# Designing a minibinder against a Sel1 repeat protein

The binder covered a mostly helical surface of its target, a Sel1 repeat family protein from Rhodobacterales, where aliphatic and aromatic side chains lie among polar ones. No experiments were used: all structures and binding effects here are computational predictions.

The target sequence, possibly one domain of the protein: MKFFKFSYQGIPEAQFNLALLYSNGLGVPKNYRLALYWSWQAHLNNHETAINRVNIIYDLIDEKLRNSVAQTIIDEMLLIAQSGDRAAPLKLGTTYLGLFVEAQYKAAYLWLSISQAYGEERASAFMEEAASQMTLEEVLAQQEEAQKAFDSIIKND

The starting binder, 65 residues forming two helices joined by a loop: MTARERRLLEVARELVEAFDKFAKSLAAQGKSAAPPNPPDMTPEQEEDLERVYALNREFNELAAQ

Variant 1. Changing A to L at position 34, P to N at position 38 and L to K at position 49 gave a large predicted loss against the starting design. The two loop residues had only grazed the target, but L49, in the second helix, had rested against target I11. Lysine lost that contact, and binder P35, P36 and Y53 also lost packing. A charge may suit this nonpolar spot poorly, though the loop changes could share the blame.

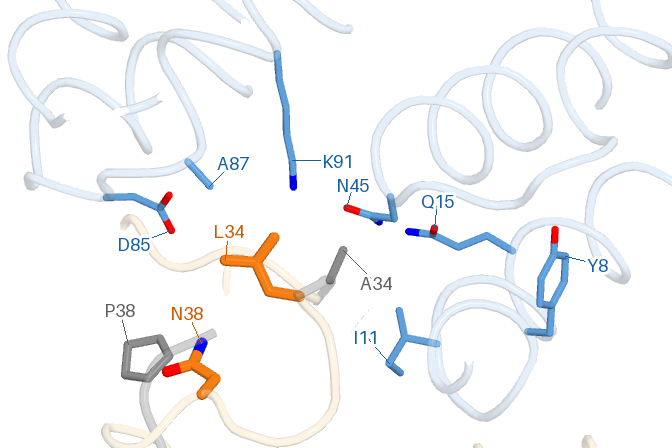
Substitutions A to L at position 34 and P to N at position 38 near target Y8, I11, N45 and K91, with old side chains gray, new ones orange and target residues blue. These views use one predicted model apiece and draw its polar contacts as dashes; a bond that most other predictions lack is treated as absent in the text.

Variant 2. R to T at position 13 with Y to I at position 53 was strongly disfavored by the calculation. Binder R13 had only brushed target G27, whereas Y53 had lain against target F6, G10 and I11 and hydrogen-bonded to the backbone of S7. Isoleucine lacks tyrosine's reach and hydroxyl, a plausible cause, but the variant could not be placed reliably on the target.

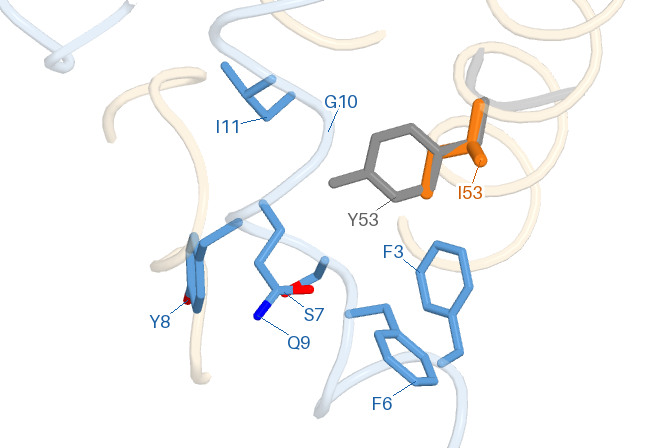
Y to I at position 53, overlaid on the earlier pose near target F6, S7, G10 and I11.

Variant 3. L to P at position 9, L to D at position 15 and P to D at position 39 together came out far behind in the prediction. In the first helix, L9 had covered target L26 and L15 had covered target L18, while loop residue P39 had no lasting contact. No dependable binding arrangement emerged. Proline can disrupt a helix and aspartate is costly to bury against leucine, so either could have contributed.

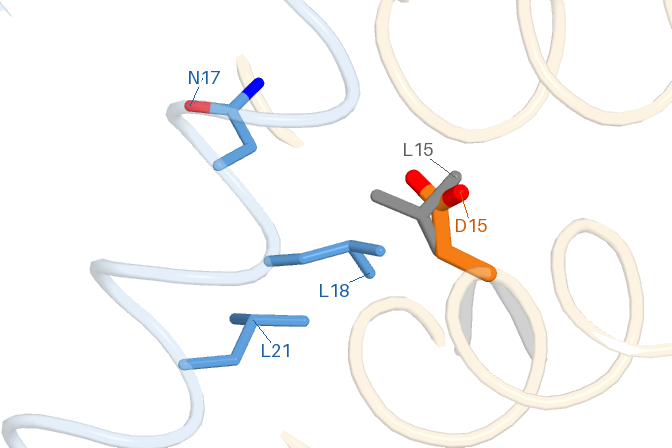
L to D at position 15, overlaid on the earlier pose near target N17, L18 and L21.

Variant 4. G to F at position 30 with N to Y at position 60 was predicted to diminish binding sharply. The loop's G30 had skimmed target I80 and S83, and N60, in the second helix, had hydrogen-bonded to target E13 and N17. Bulky rings may have fitted these places badly, but the modelled complex was too uncertain to tell.

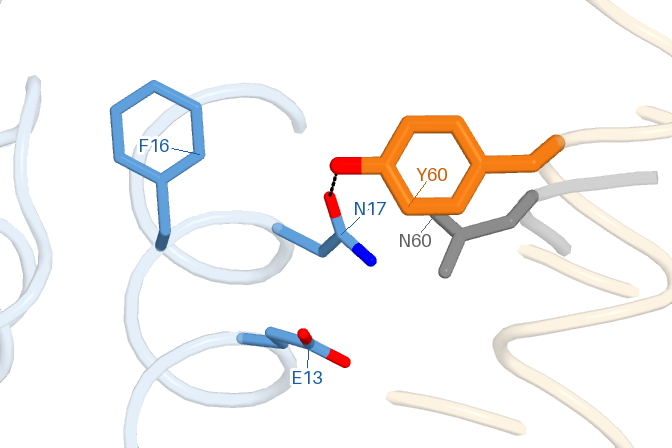
N to Y at position 60, with target E13, F16 and N17.

Variant 5. A to F at position 23, L to F at position 49 and F to L at position 59 produced a predicted gain over the starting design. In the first helix, F23 reached target W38, where alanine had made no lasting contact. Binder F49 kept target I11 and added F6, while L59 kept target N17 and L21 but released L20 and L26. The new aromatic contacts may have outweighed this and the packing lost by binder A12, P35 and P36. All three substitutions were carried forward.

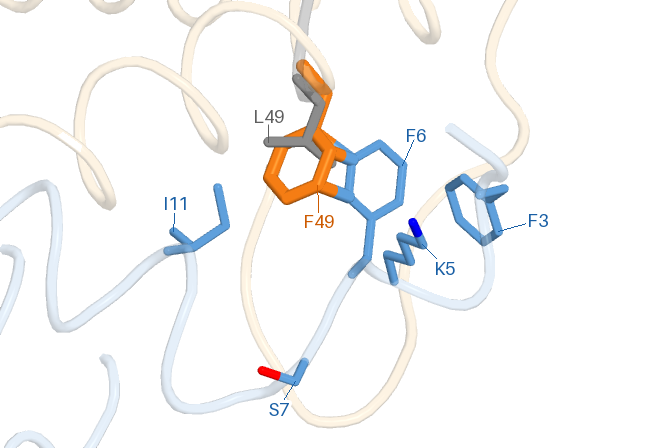
L to F at position 49, with target F6 and I11.

Variant 6. G to V at position 30, V to Y at position 52 and Y to M at position 53 fell far behind the best design so far in the prediction. Binder G30 and V52 had touched the target only lightly, and Y53 had no persistent contact at this stage. With no trustworthy model of the new complex, contacts did not explain the loss. Glycine may allow a loop shape that valine resists.

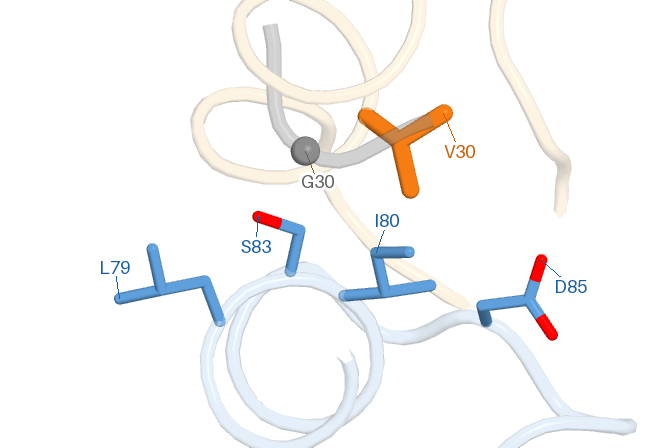
G to V at position 30, overlaid on the earlier pose near target L79, I80 and S83.

Variant 7. F to E at position 49 with E to A at position 50 was predicted to be harmful. Glutamate only brushed target I11, where the ring had packed against both F6 and I11, and alanine dropped a faint contact with target K2. Binder A34 and Y53 gained packing, apparently too little to compensate.

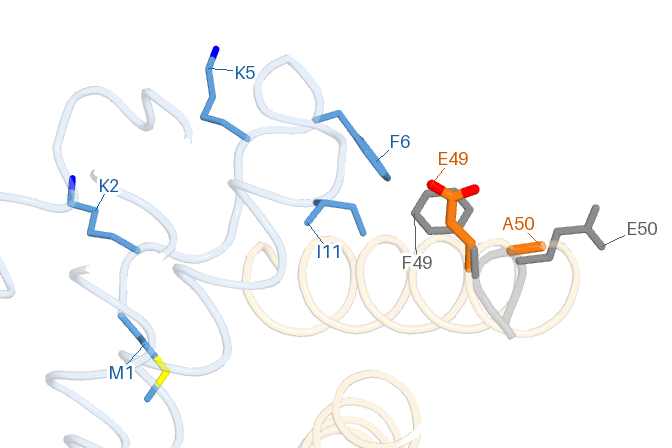
F to E at position 49 and E to A at position 50, with target K2, F6 and I11.

Variant 8. L to R at position 9 with F to V at position 19 was predicted to boost binding. Arginine, whose long stem can pack against nonpolar groups, kept leucine's contacts with target L26 and G27. Valine retained target L18 and W38 but gave up I11, A14 and Q15. Meanwhile binder F23 reached target Q15, binder P35 regained target I11, and the backbone of binder A33 hydrogen-bonded to target K91. The smaller valine may have let its neighbors settle closer, though neither substitution was tested alone. Both were kept.

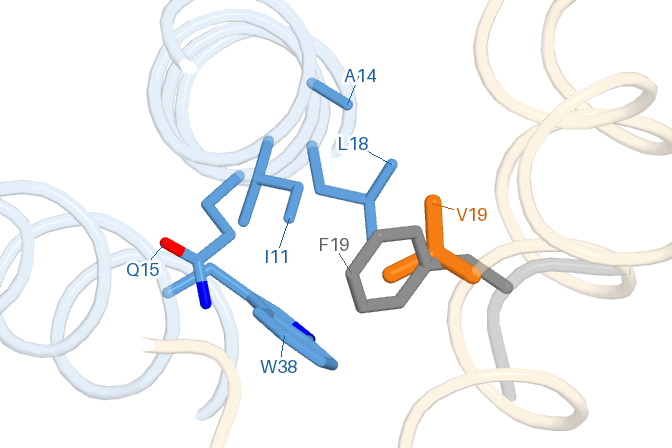
F to V at position 19, with target I11, A14, Q15, L18 and W38.

Variant 9. E to R at position 46 with F to Q at position 49 was predicted to be harmless but no improvement, and was not kept. Arginine made no lasting contact, and glutamine loosened the contact with target I11. Binder P35 also left I11, but binder Y53 moved against target G10 and I11, perhaps compensating. A ring at position 49 thus seemed dispensable here.

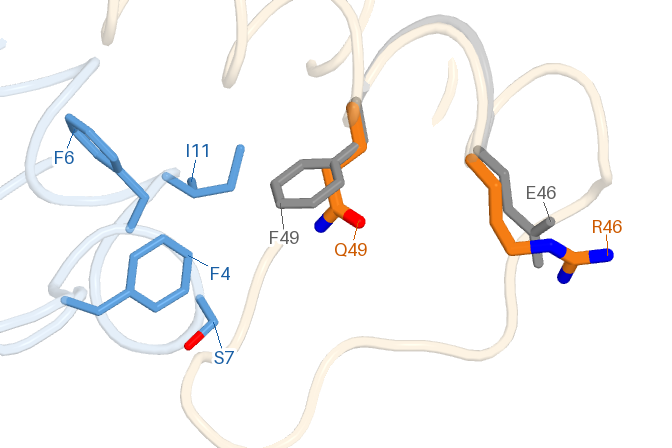
F to Q at position 49 and E to R at position 46, with target F4, F6 and I11.

Variant 10. A to P at position 27, S to E at position 32 and E to I at position 46 brought a large predicted loss. The loop's S32 had hydrogen-bonded to target D85, whereas glutamate sat near the like charge of target E76. Binder A33 also lost its bond to target K91, and faint contacts at positions 27 and 46 vanished. Lost bonds, repulsion and a proline in the first helix were all plausible causes.

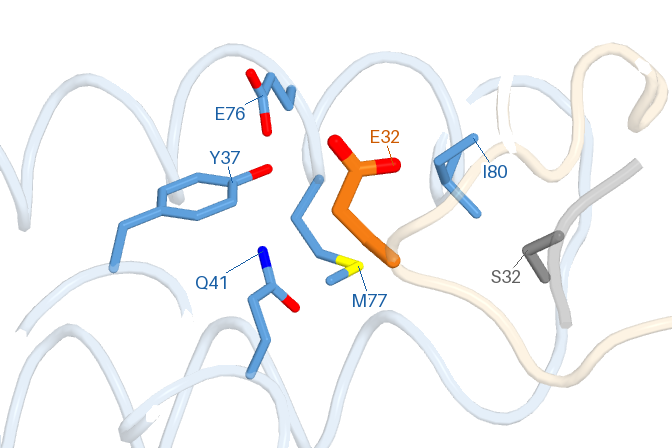
S to E at position 32 near target E76, M77 and I80, with the old binder overlaid on the new pose.

Variant 11. L to I at position 59 came out about level in the prediction and was not adopted. Near the end of the second helix, isoleucine still met target L21 but no longer packed against N17, suggesting that this packing added little.

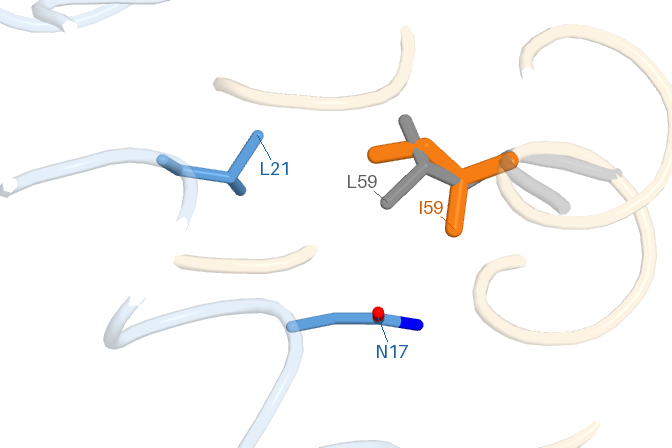
L to I at position 59, with target N17 and L21.

Variant 12. L to A at position 8 was disfavored by the calculation. This first-helix leucine had rested on target L26. Alanine fell short of it, and binder R9 lost its contact with L26 too. Covering that nonpolar side chain therefore appeared worthwhile.

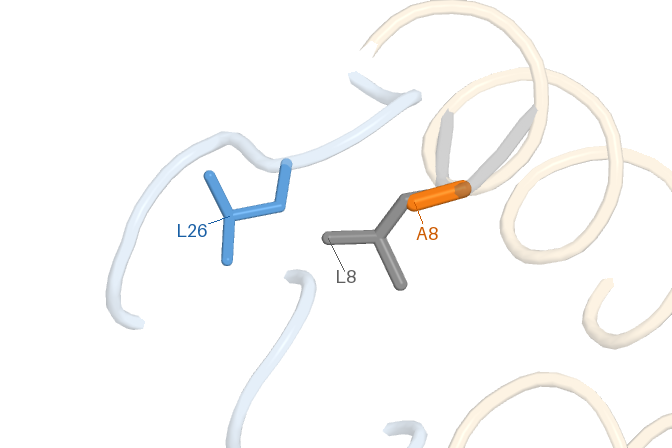
L to A at position 8, with target L26.

Variant 13. E to D at position 46 was predicted to diminish binding greatly. Shortening this second-helix side chain preserved its charge and merely traded a glancing contact with target F4 for one with F3. Elsewhere, binder R9 and P35 lost packing while A12 gained some. These shifts did not readily explain so large an effect.

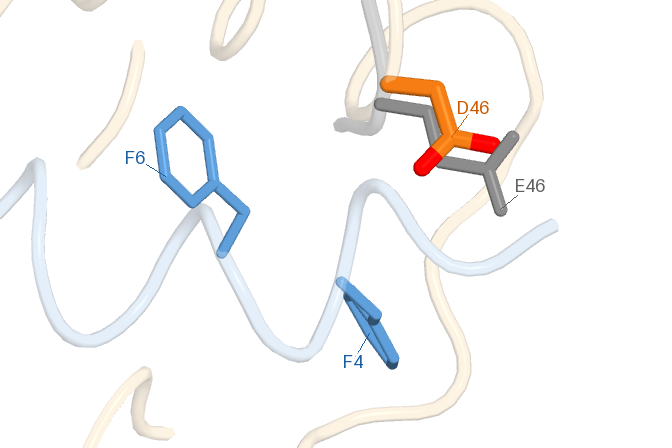
E to D at position 46, with target F4 and F6.

Variant 14. L to V at position 59 left predicted binding about unchanged, and leucine stayed. Valine only grazed target N17 and no longer packed against L21. Together with the isoleucine result, this suggested a position tolerant of different aliphatic side chains.

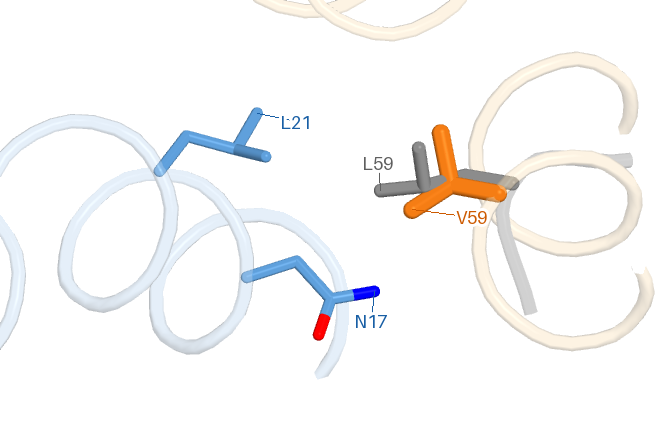
L to V at position 59, with target N17 and L21.

Variant 15. A to P at position 33 with N to Y at position 56 was predicted to be very harmful. Proline kept the loop's backbone bond to target K91 and added packing against I11. Tyrosine spread over target E13, A14 and N17 but lost asparagine's hydrogen bond to N17, while binder P35 and L59 lost packing. The missing bond or a stiffer loop may have cost more than the new contacts supplied.

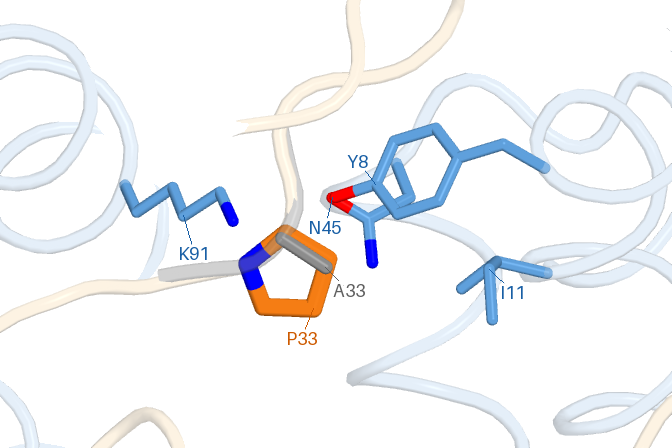
A to P at position 33, with target Y8, I11, N45 and K91.

Variant 16. S to P at position 32 came out far behind in the prediction. Serine had bonded to target D85 through both backbone and side chain. Proline, with neither an amide hydrogen nor a hydroxyl, only brushed target Y8 and D85, and binder A33 lost its bond to target K91. This lone substitution pointed to serine as an anchor for the loop.

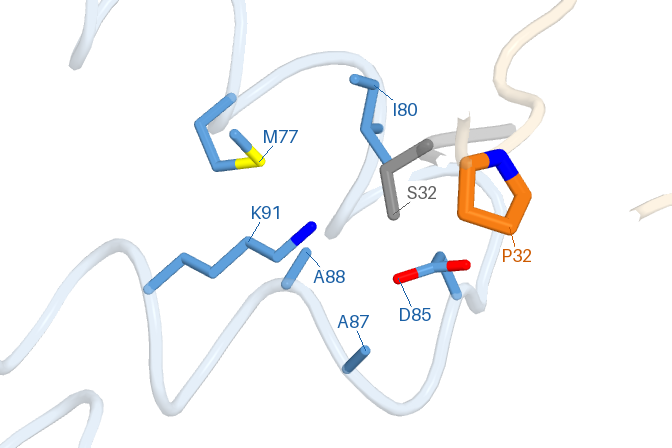
S to P at position 32, with target I80, D85 and K91.

Variant 17. A to F at position 33 was favored by the calculation and was kept. Phenylalanine packed against target Y8 and I11, while its backbone retained the bond to K91 and also bonded to target N45. Binder V52 and Y53 gained packing, although P35 left target I11. The ring probably helped by covering nonpolar surface beyond alanine's reach while preserving the loop's hydrogen bonds.

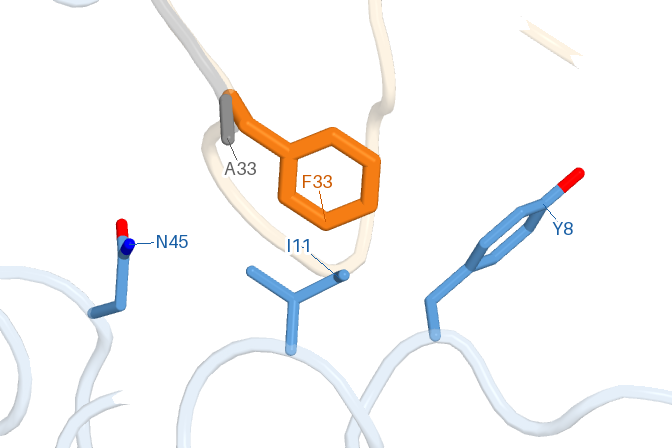
A to F at position 33, with target Y8, I11 and N45.

Variant 17 was the best design overall, far ahead of the start in the prediction and with a confidently modelled interface. It carried F23, F49 and L59 from variant 5, R9 and V19 from variant 8, and its own F33.

Its sequence: MTARERRLREVARELVEAVDKFFKSLAAQGKSFAPPNPPDMTPEQEEDFERVYALNRELNELAAQ

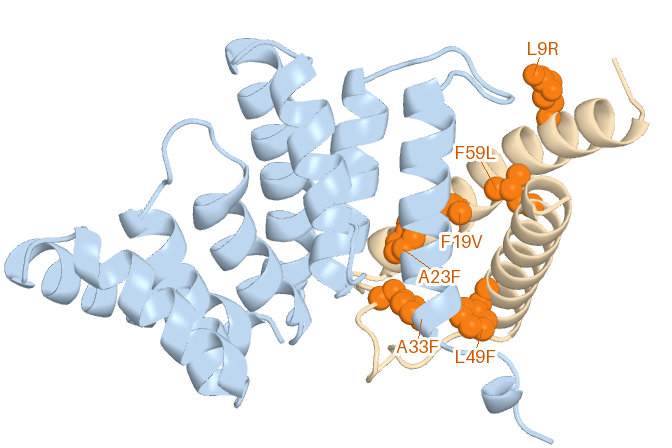
The final complex, with the target pale blue, the binder pale orange and side chains that differ from the start as orange spheres.

The predictions favored a binder that covered this target's nonpolar surface while holding on to its polar anchors. Along the first helix, that meant aliphatic residues at positions 8, 12, 15, 16 and 19 over target L26, L21, L18, Y22 and W38. A ring at position 23 against W38 and a smaller residue at 19 each belonged to a favored combination. In the loop, the calculation preferred serine at position 32, bonding to target D85, and phenylalanine at 33, against target Y8 and I11. In the second helix, the best design placed F49 and Y53 around target F6 and used N56 and N60 to hydrogen-bond to target N17. Position 59 accepted leucine, isoleucine or valine, and position 49 tolerated glutamine alongside arginine at 46.

The clearest things to avoid, each disfavored on its own, were alanine at binder position 8, proline at 32 and, for unclear reasons, aspartate at 46. Combined substitutions also cautioned, less firmly, against prolines in the first helix, charges at 15 or 49, replacing G30 or Y53, and exchanging the asparagines at 56 and 60 for bulky rings.